Interviewer: The target is a NIPSNAP domain-containing protein from Microbacteriaceae, possibly just one domain of it: MNGAVVEIRRYIAHPGKRAELAKYMDRVVIPFVQARGVEVTASLLDQTDENAYIWIRSFQDESDRERKYEAIYQNPEWVETIAPVVSGLMDFDRAVITIASPTIE

The starting design is a 74-residue minibinder: QREREEEEREERRERLIRVIRRMAERVLQNRGGESPGRRRRRRIAREILRFIENPPSDEEFKIILRLFRQLFSV

How does it sit?

Designer: Every structure and binding outcome here is computed rather than measured. The binder's first helix lies along target P76, V79, E80, A83 and P84. Its second reaches target F92 and D93, and its third meets target residues from E66 to F92. At its tail, S73 and V74 hydrogen-bond to target R9.

Interviewer: Suppose the binder carries L71Y. Does it become a poorer binder?

Designer: Yes, a poorer one, by prediction. L71, in the third helix, only grazes target F92, and tyrosine finds no lasting contact. The pose shifts, costing binder R15 its salt bridge to target E80 and pulling L16 off target P76 and V79. The larger ring may not fit the original arrangement.

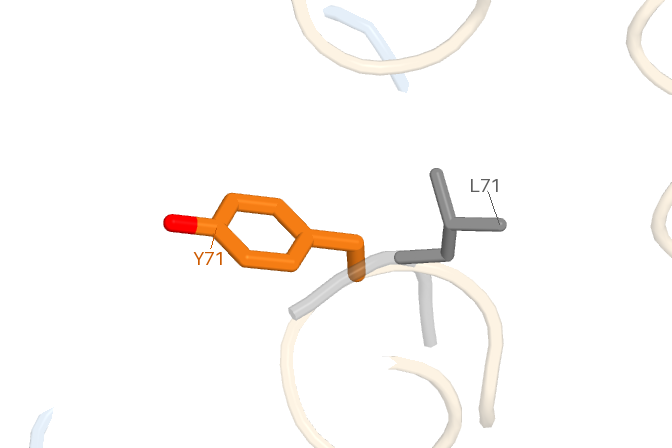
L71Y, with the old binder overlaid on the new pose and no target residue near enough to draw; close-ups show old side chains gray, new ones orange and target residues blue. Here and below, any dashes link polar atoms that lie close in one sampled model; the text follows the consensus of the predictions, so the two can differ.

Interviewer: Quick sanity check on R66V: gain, loss, or wash?

Designer: A predicted wash. Neither side chain at this third-helix position holds a steady contact with the target, so the charge seems dispensable. The starting design remains the baseline.

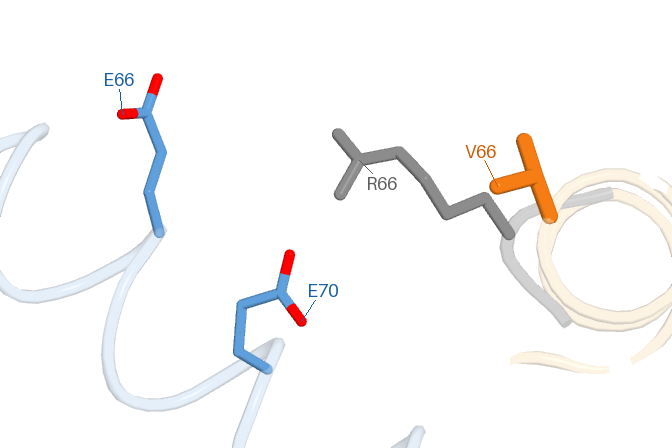
R66V with target E66 and E70.

Interviewer: Does R41M weaken binding?

Designer: Yes, severely in the prediction. R41, in the second helix, rests against target F92 and D93 and forms a salt bridge with D93. Methionine is long but uncharged, and no reliable pose emerges. Arginine's combination of charge and shape probably matters here.

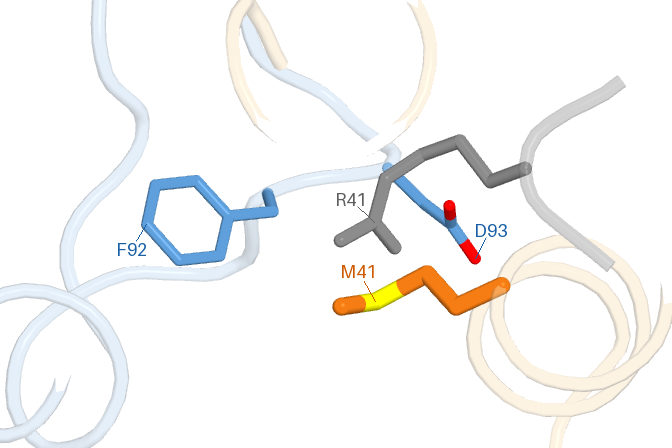
R41M with target F92 and D93.

Interviewer: Will the target be bound less tightly after R12K?

Designer: No, about equally tightly, as modelled. R12, in the first helix, leans on target P76. Lysine keeps the charge and loses that contact, apparently at little cost. The baseline stands.

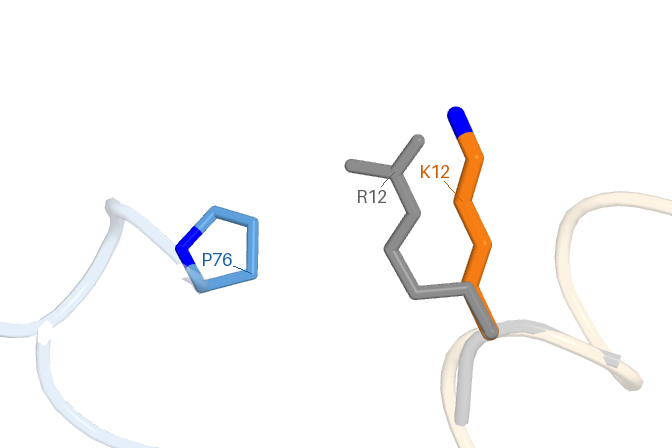
R12K with target P76.

Interviewer: Would the binder bind better or worse after I20R with F68W?

Designer: Far worse, the prediction says. Binder I20 touches target V79, while F68 sits against target W78, V79 and A83. The pair brings charge and extra bulk to a hydrophobic patch, and the binder has no convincing placement. Either substitution could be responsible.

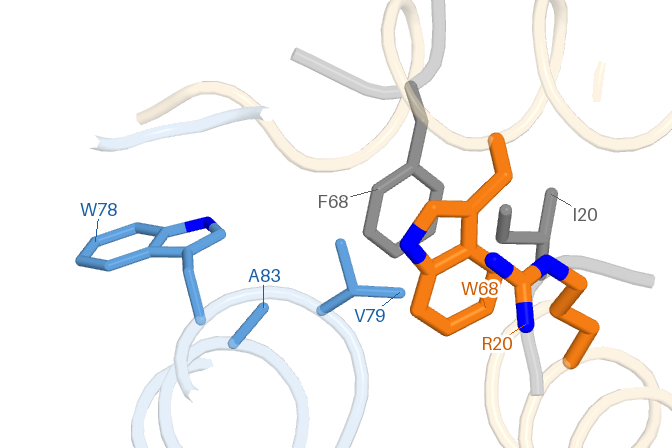
F68W and I20R with target W78, V79 and A83.

Interviewer: M23V with F68M: keep or toss, binding-wise?

Designer: Toss; predicted binding worsens sharply. Binder M23 normally covers target A83 and P84, and valine is shorter. Methionine at 68 gives up the flat ring beside target W78. The pose becomes uncertain, suggesting that hydrophobicity alone is insufficient, though the two effects cannot be separated.

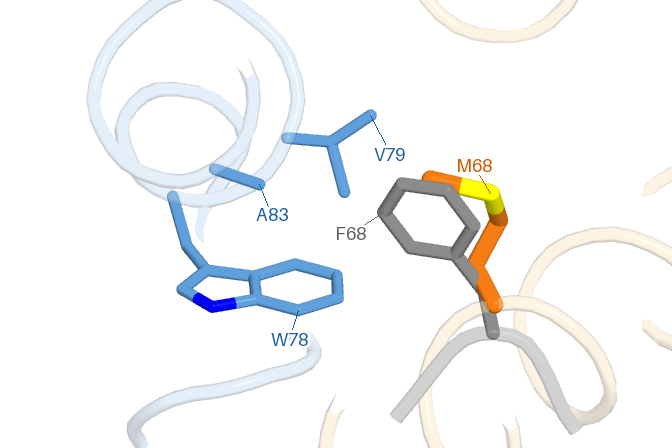
F68M with target W78, V79 and A83.

Interviewer: Suppose L16F is present. Is this a poorer binder?

Designer: Yes, it is expected to be. Phenylalanine meets the same target residues as leucine, P76, V79 and E80, but binder R69 loses touch with target W78. The ring may nudge the helices out of position, although the local contacts offer no clear explanation.

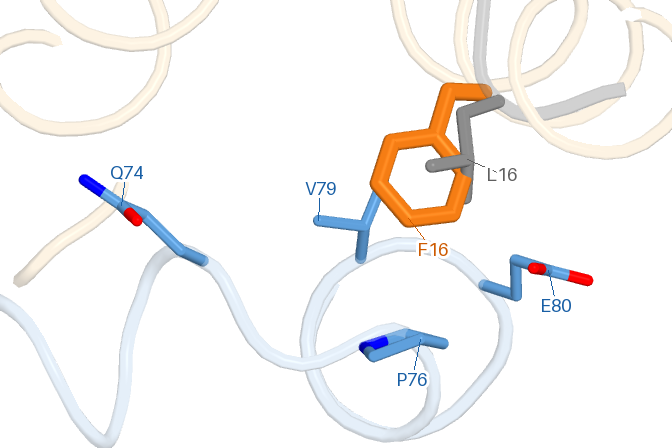
L16F with target Q74, P76, V79 and E80.

Interviewer: A quick check on R38K: gain, loss, or wash?

Designer: A wash, as computed, so it isn't carried forward. Lysine still touches target D93 from the second helix, but arginine's salt bridge is gone. Binder N30 gains a hydrogen bond to D93, which may compensate.

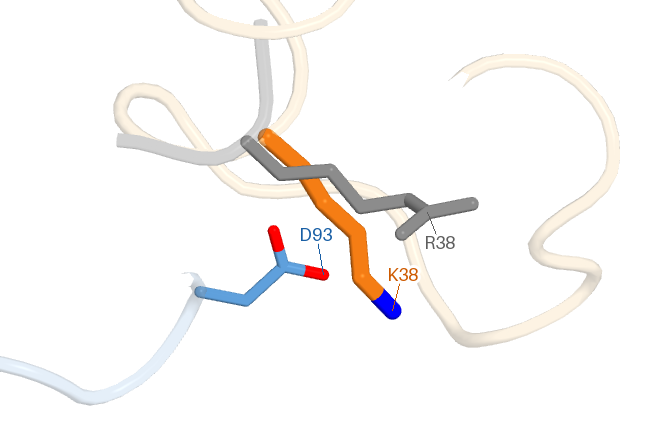
R38K with target D93.

Interviewer: Does F68W with L71S weaken binding?

Designer: Yes, predicted binding falls a long way. Tryptophan keeps phenylalanine's partners and adds a hydrogen bond to the backbone of target Y73. Serine, like leucine, just brushes target F92. Elsewhere, binder V74 loses its backbone bond to target R9, and binder R41 and R69 lose some packing. Those disturbances may outweigh the new contacts, but neither substitution can be singled out.

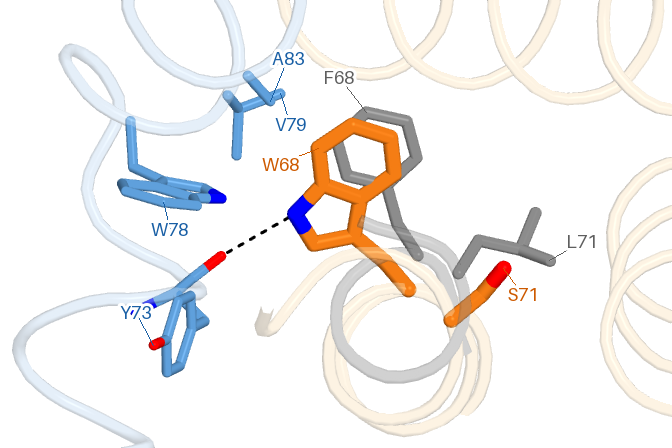
F68W and L71S with target Y73, W78, V79 and A83.

Interviewer: Is the target bound less tightly after R15L with R41V?

Designer: Yes, much less tightly by prediction, with no dependable pose. The binder gives up R15's salt bridge to target E80 and R41's to target D93. Given R41M, losing R41 could be enough, so this says little about R15.

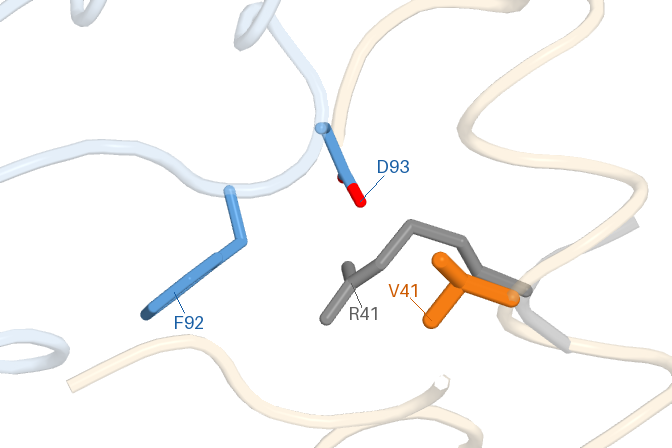
R41V with target F92 and D93, the variant overlaid on the earlier design's pose.

Interviewer: Would binding be better or worse after G37R?

Designer: Better, according to the prediction. Glycine at this second-helix position has no steady contact. Arginine reaches across and hydrogen-bonds to the backbone of target F92, D93 and A95. Its guanidinium group suits backbone carbonyls, which plausibly explains the gain, and replacing glycine may also steady the helix. This becomes the baseline.

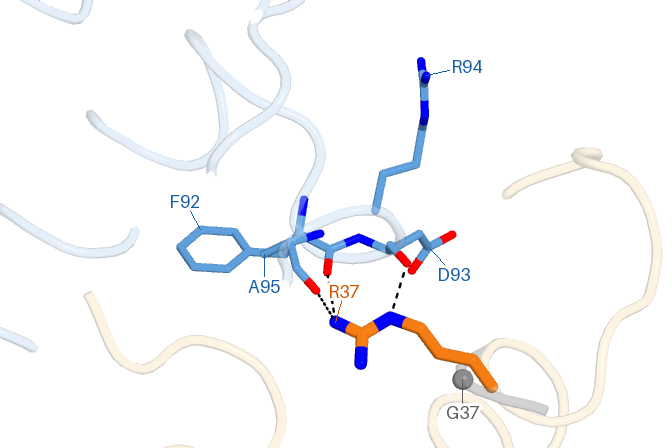
G37R with target F92, D93, R94 and A95.

Interviewer: F72L: keep or toss?

Designer: Toss; modelled binding is far worse. In the baseline, binder F72 lies against target F92, and its backbone hydrogen-bonds to target W78. With leucine there is no trustworthy pose. That backbone bond needs no particular side chain, so the missing aromatic ring is the likelier cause.

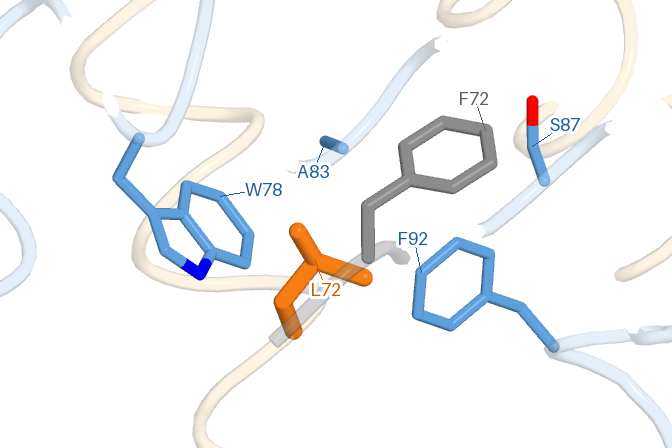
F72L with target W78, A83, S87 and F92.

Interviewer: Suppose the baseline has R38T. Does it bind more poorly?

Designer: No, it is predicted to be about as good. Short, neutral threonine loses both the packing and the salt bridge with target D93. Together with R38K, this suggests the bridge is dispensable, perhaps because binder R37 and R41 already engage that site. The baseline keeps R38.

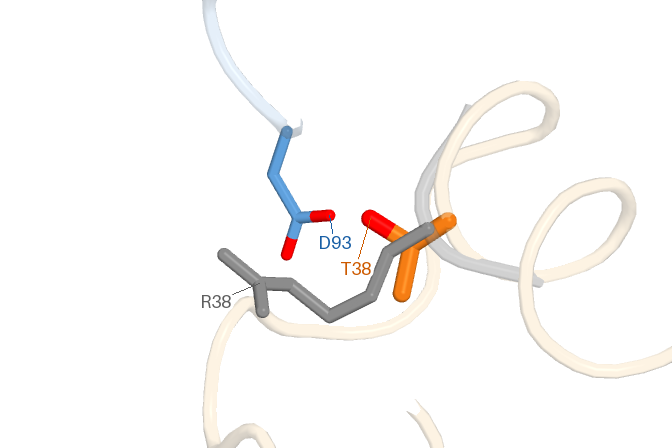
R38T with target D93.

Interviewer: And V74M: gain, loss, or wash?

Designer: A computed wash, so valine stays. The binder's terminal residue keeps its backbone bonds to target R9, R57 and Y73 and its side-chain contacts with target W78, I82 and V86. Methionine trades target V29 for F92. This hydrophobic pocket seems to accept either shape.

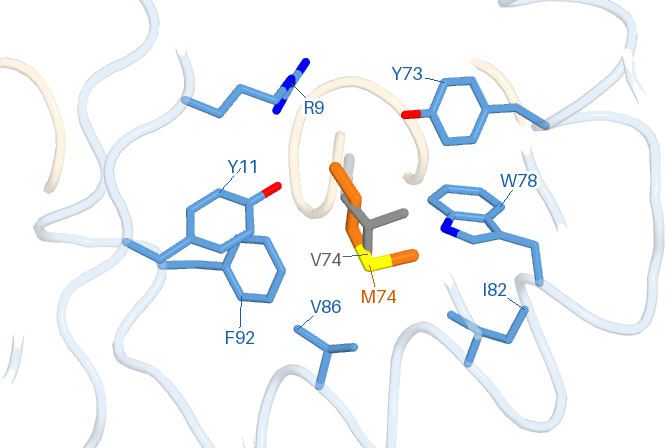
V74M with target R9, Y11, Y73, W78, I82, V86 and F92.

Interviewer: Does R41K with L65V weaken binding?

Designer: Yes, greatly, as predicted. Lysine keeps the salt bridge to target D93 and hydrogen-bonds to the F92 backbone, but loses arginine's packing against both. Binder L65 skims target Q74, W78 and V79, whereas valine skims only W78. Both substitutions thin the interface, and this round cannot divide the blame.

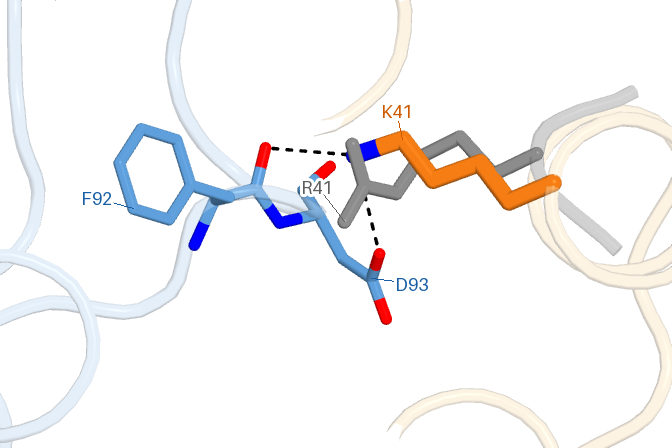
R41K with target F92 and D93.

Interviewer: Will the target be held less tightly after R12L with D58T?

Designer: No, more tightly in the prediction, and both enter the baseline. Binder R12 has been touching target P76 and forming a salt bridge with E80. Leucine keeps only the P76 contact, where a nonpolar side chain may suit the proline ring. Binder position 58, in the third helix, has no stable target contact before or after. The contacts don't really explain the gain, and neither substitution earns sole credit.

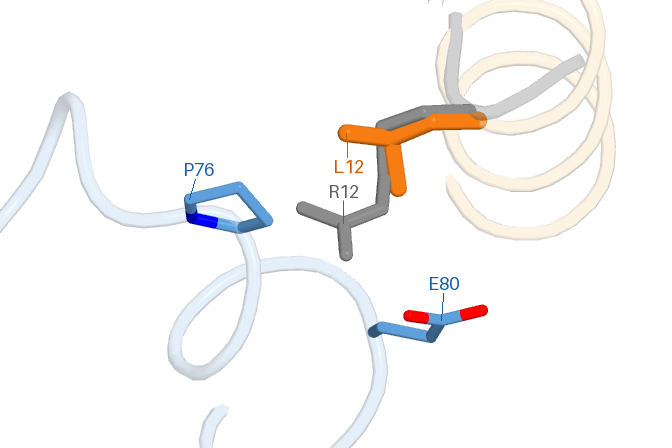
R12L with target P76 and E80.

Interviewer: Would the binder do better or worse with R41K alone?

Designer: Worse, the modelling suggests. Lysine again keeps the bridge to target D93 and bonds to the F92 backbone while losing the packing, and binder R37 stops resting against D93. Charge alone seems insufficient; arginine's broad, flat end probably matters too. The drop is smaller than with L65V included, hinting that L65V adds harm, though the baselines differ.

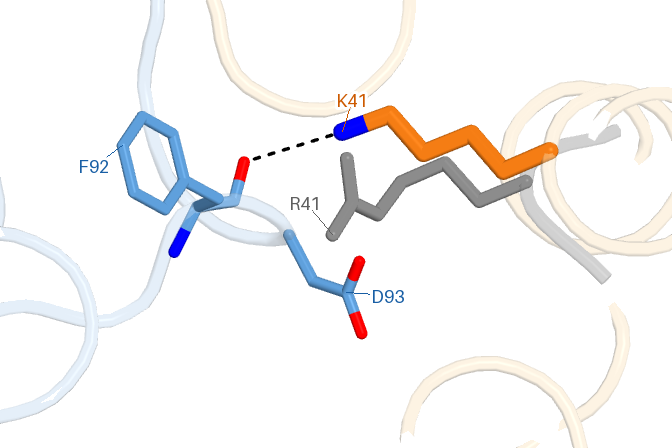
R41K with target F92 and D93.

Interviewer: M23Y with R69T: keep or toss?

Designer: Toss; expected binding is far worse, and the pose is unresolved. Binder R69 forms salt bridges with target E66 and E70 and lies against target Y69 and Y73. Threonine lacks that charge and reach, while tyrosine at binder 23 may crowd target A83 and P84. Either could explain the loss.

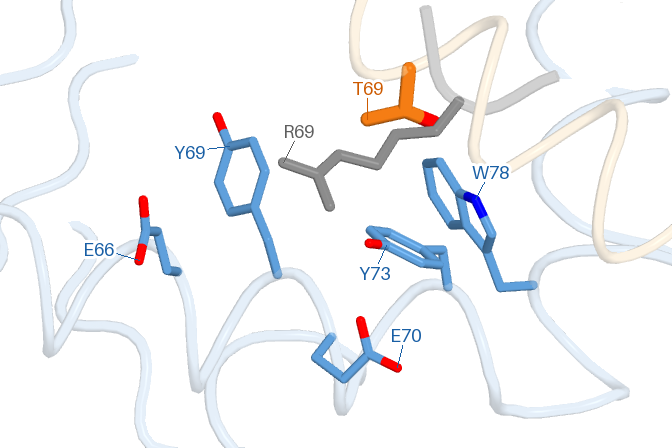
R69T with target E66, Y69, E70, Y73 and W78.

Interviewer: Which design comes out best overall?

Designer: The one carrying G37R, R12L and D58T, predicted to bind far better than the start, with a confidently modelled interface: QREREEEEREELRERLIRVIRRMAERVLQNRGGESPRRRRRRRIAREILRFIENPPSTEEFKIILRLFRQLFSV

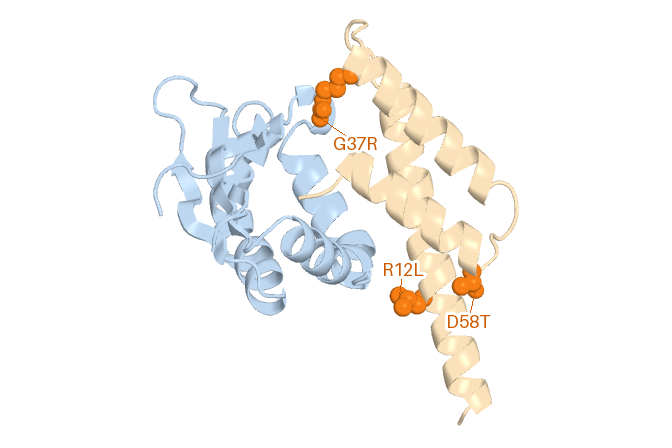
The final complex, with the target pale blue, the binder pale orange and side chains that differ from the start as orange spheres.

Interviewer: What does this target want from a binder?

Designer: Around target F92, D93 and A95, the predictions favor arginine at binder 37 and 41, supplying backbone hydrogen bonds, a salt bridge and packing, with phenylalanine at 72 against F92. Along target P76 to P84, they favor fitted nonpolar side chains: L16, F68, I20 and M23, although the last three are only changed in pairs. L12 with T58 is favored as a combination.

Binder R15 and R69 complement the target's glutamates and look worth retaining, again on paired evidence. The tail supplies backbone bonds to target R9, R57 and Y73, with valine or methionine filling the nearby pocket. Binder positions 38 and 66 appear tolerant. The predictions argue against replacing R41, even with lysine, removing the ring at 72, or adding aromatic bulk at 16 or 71.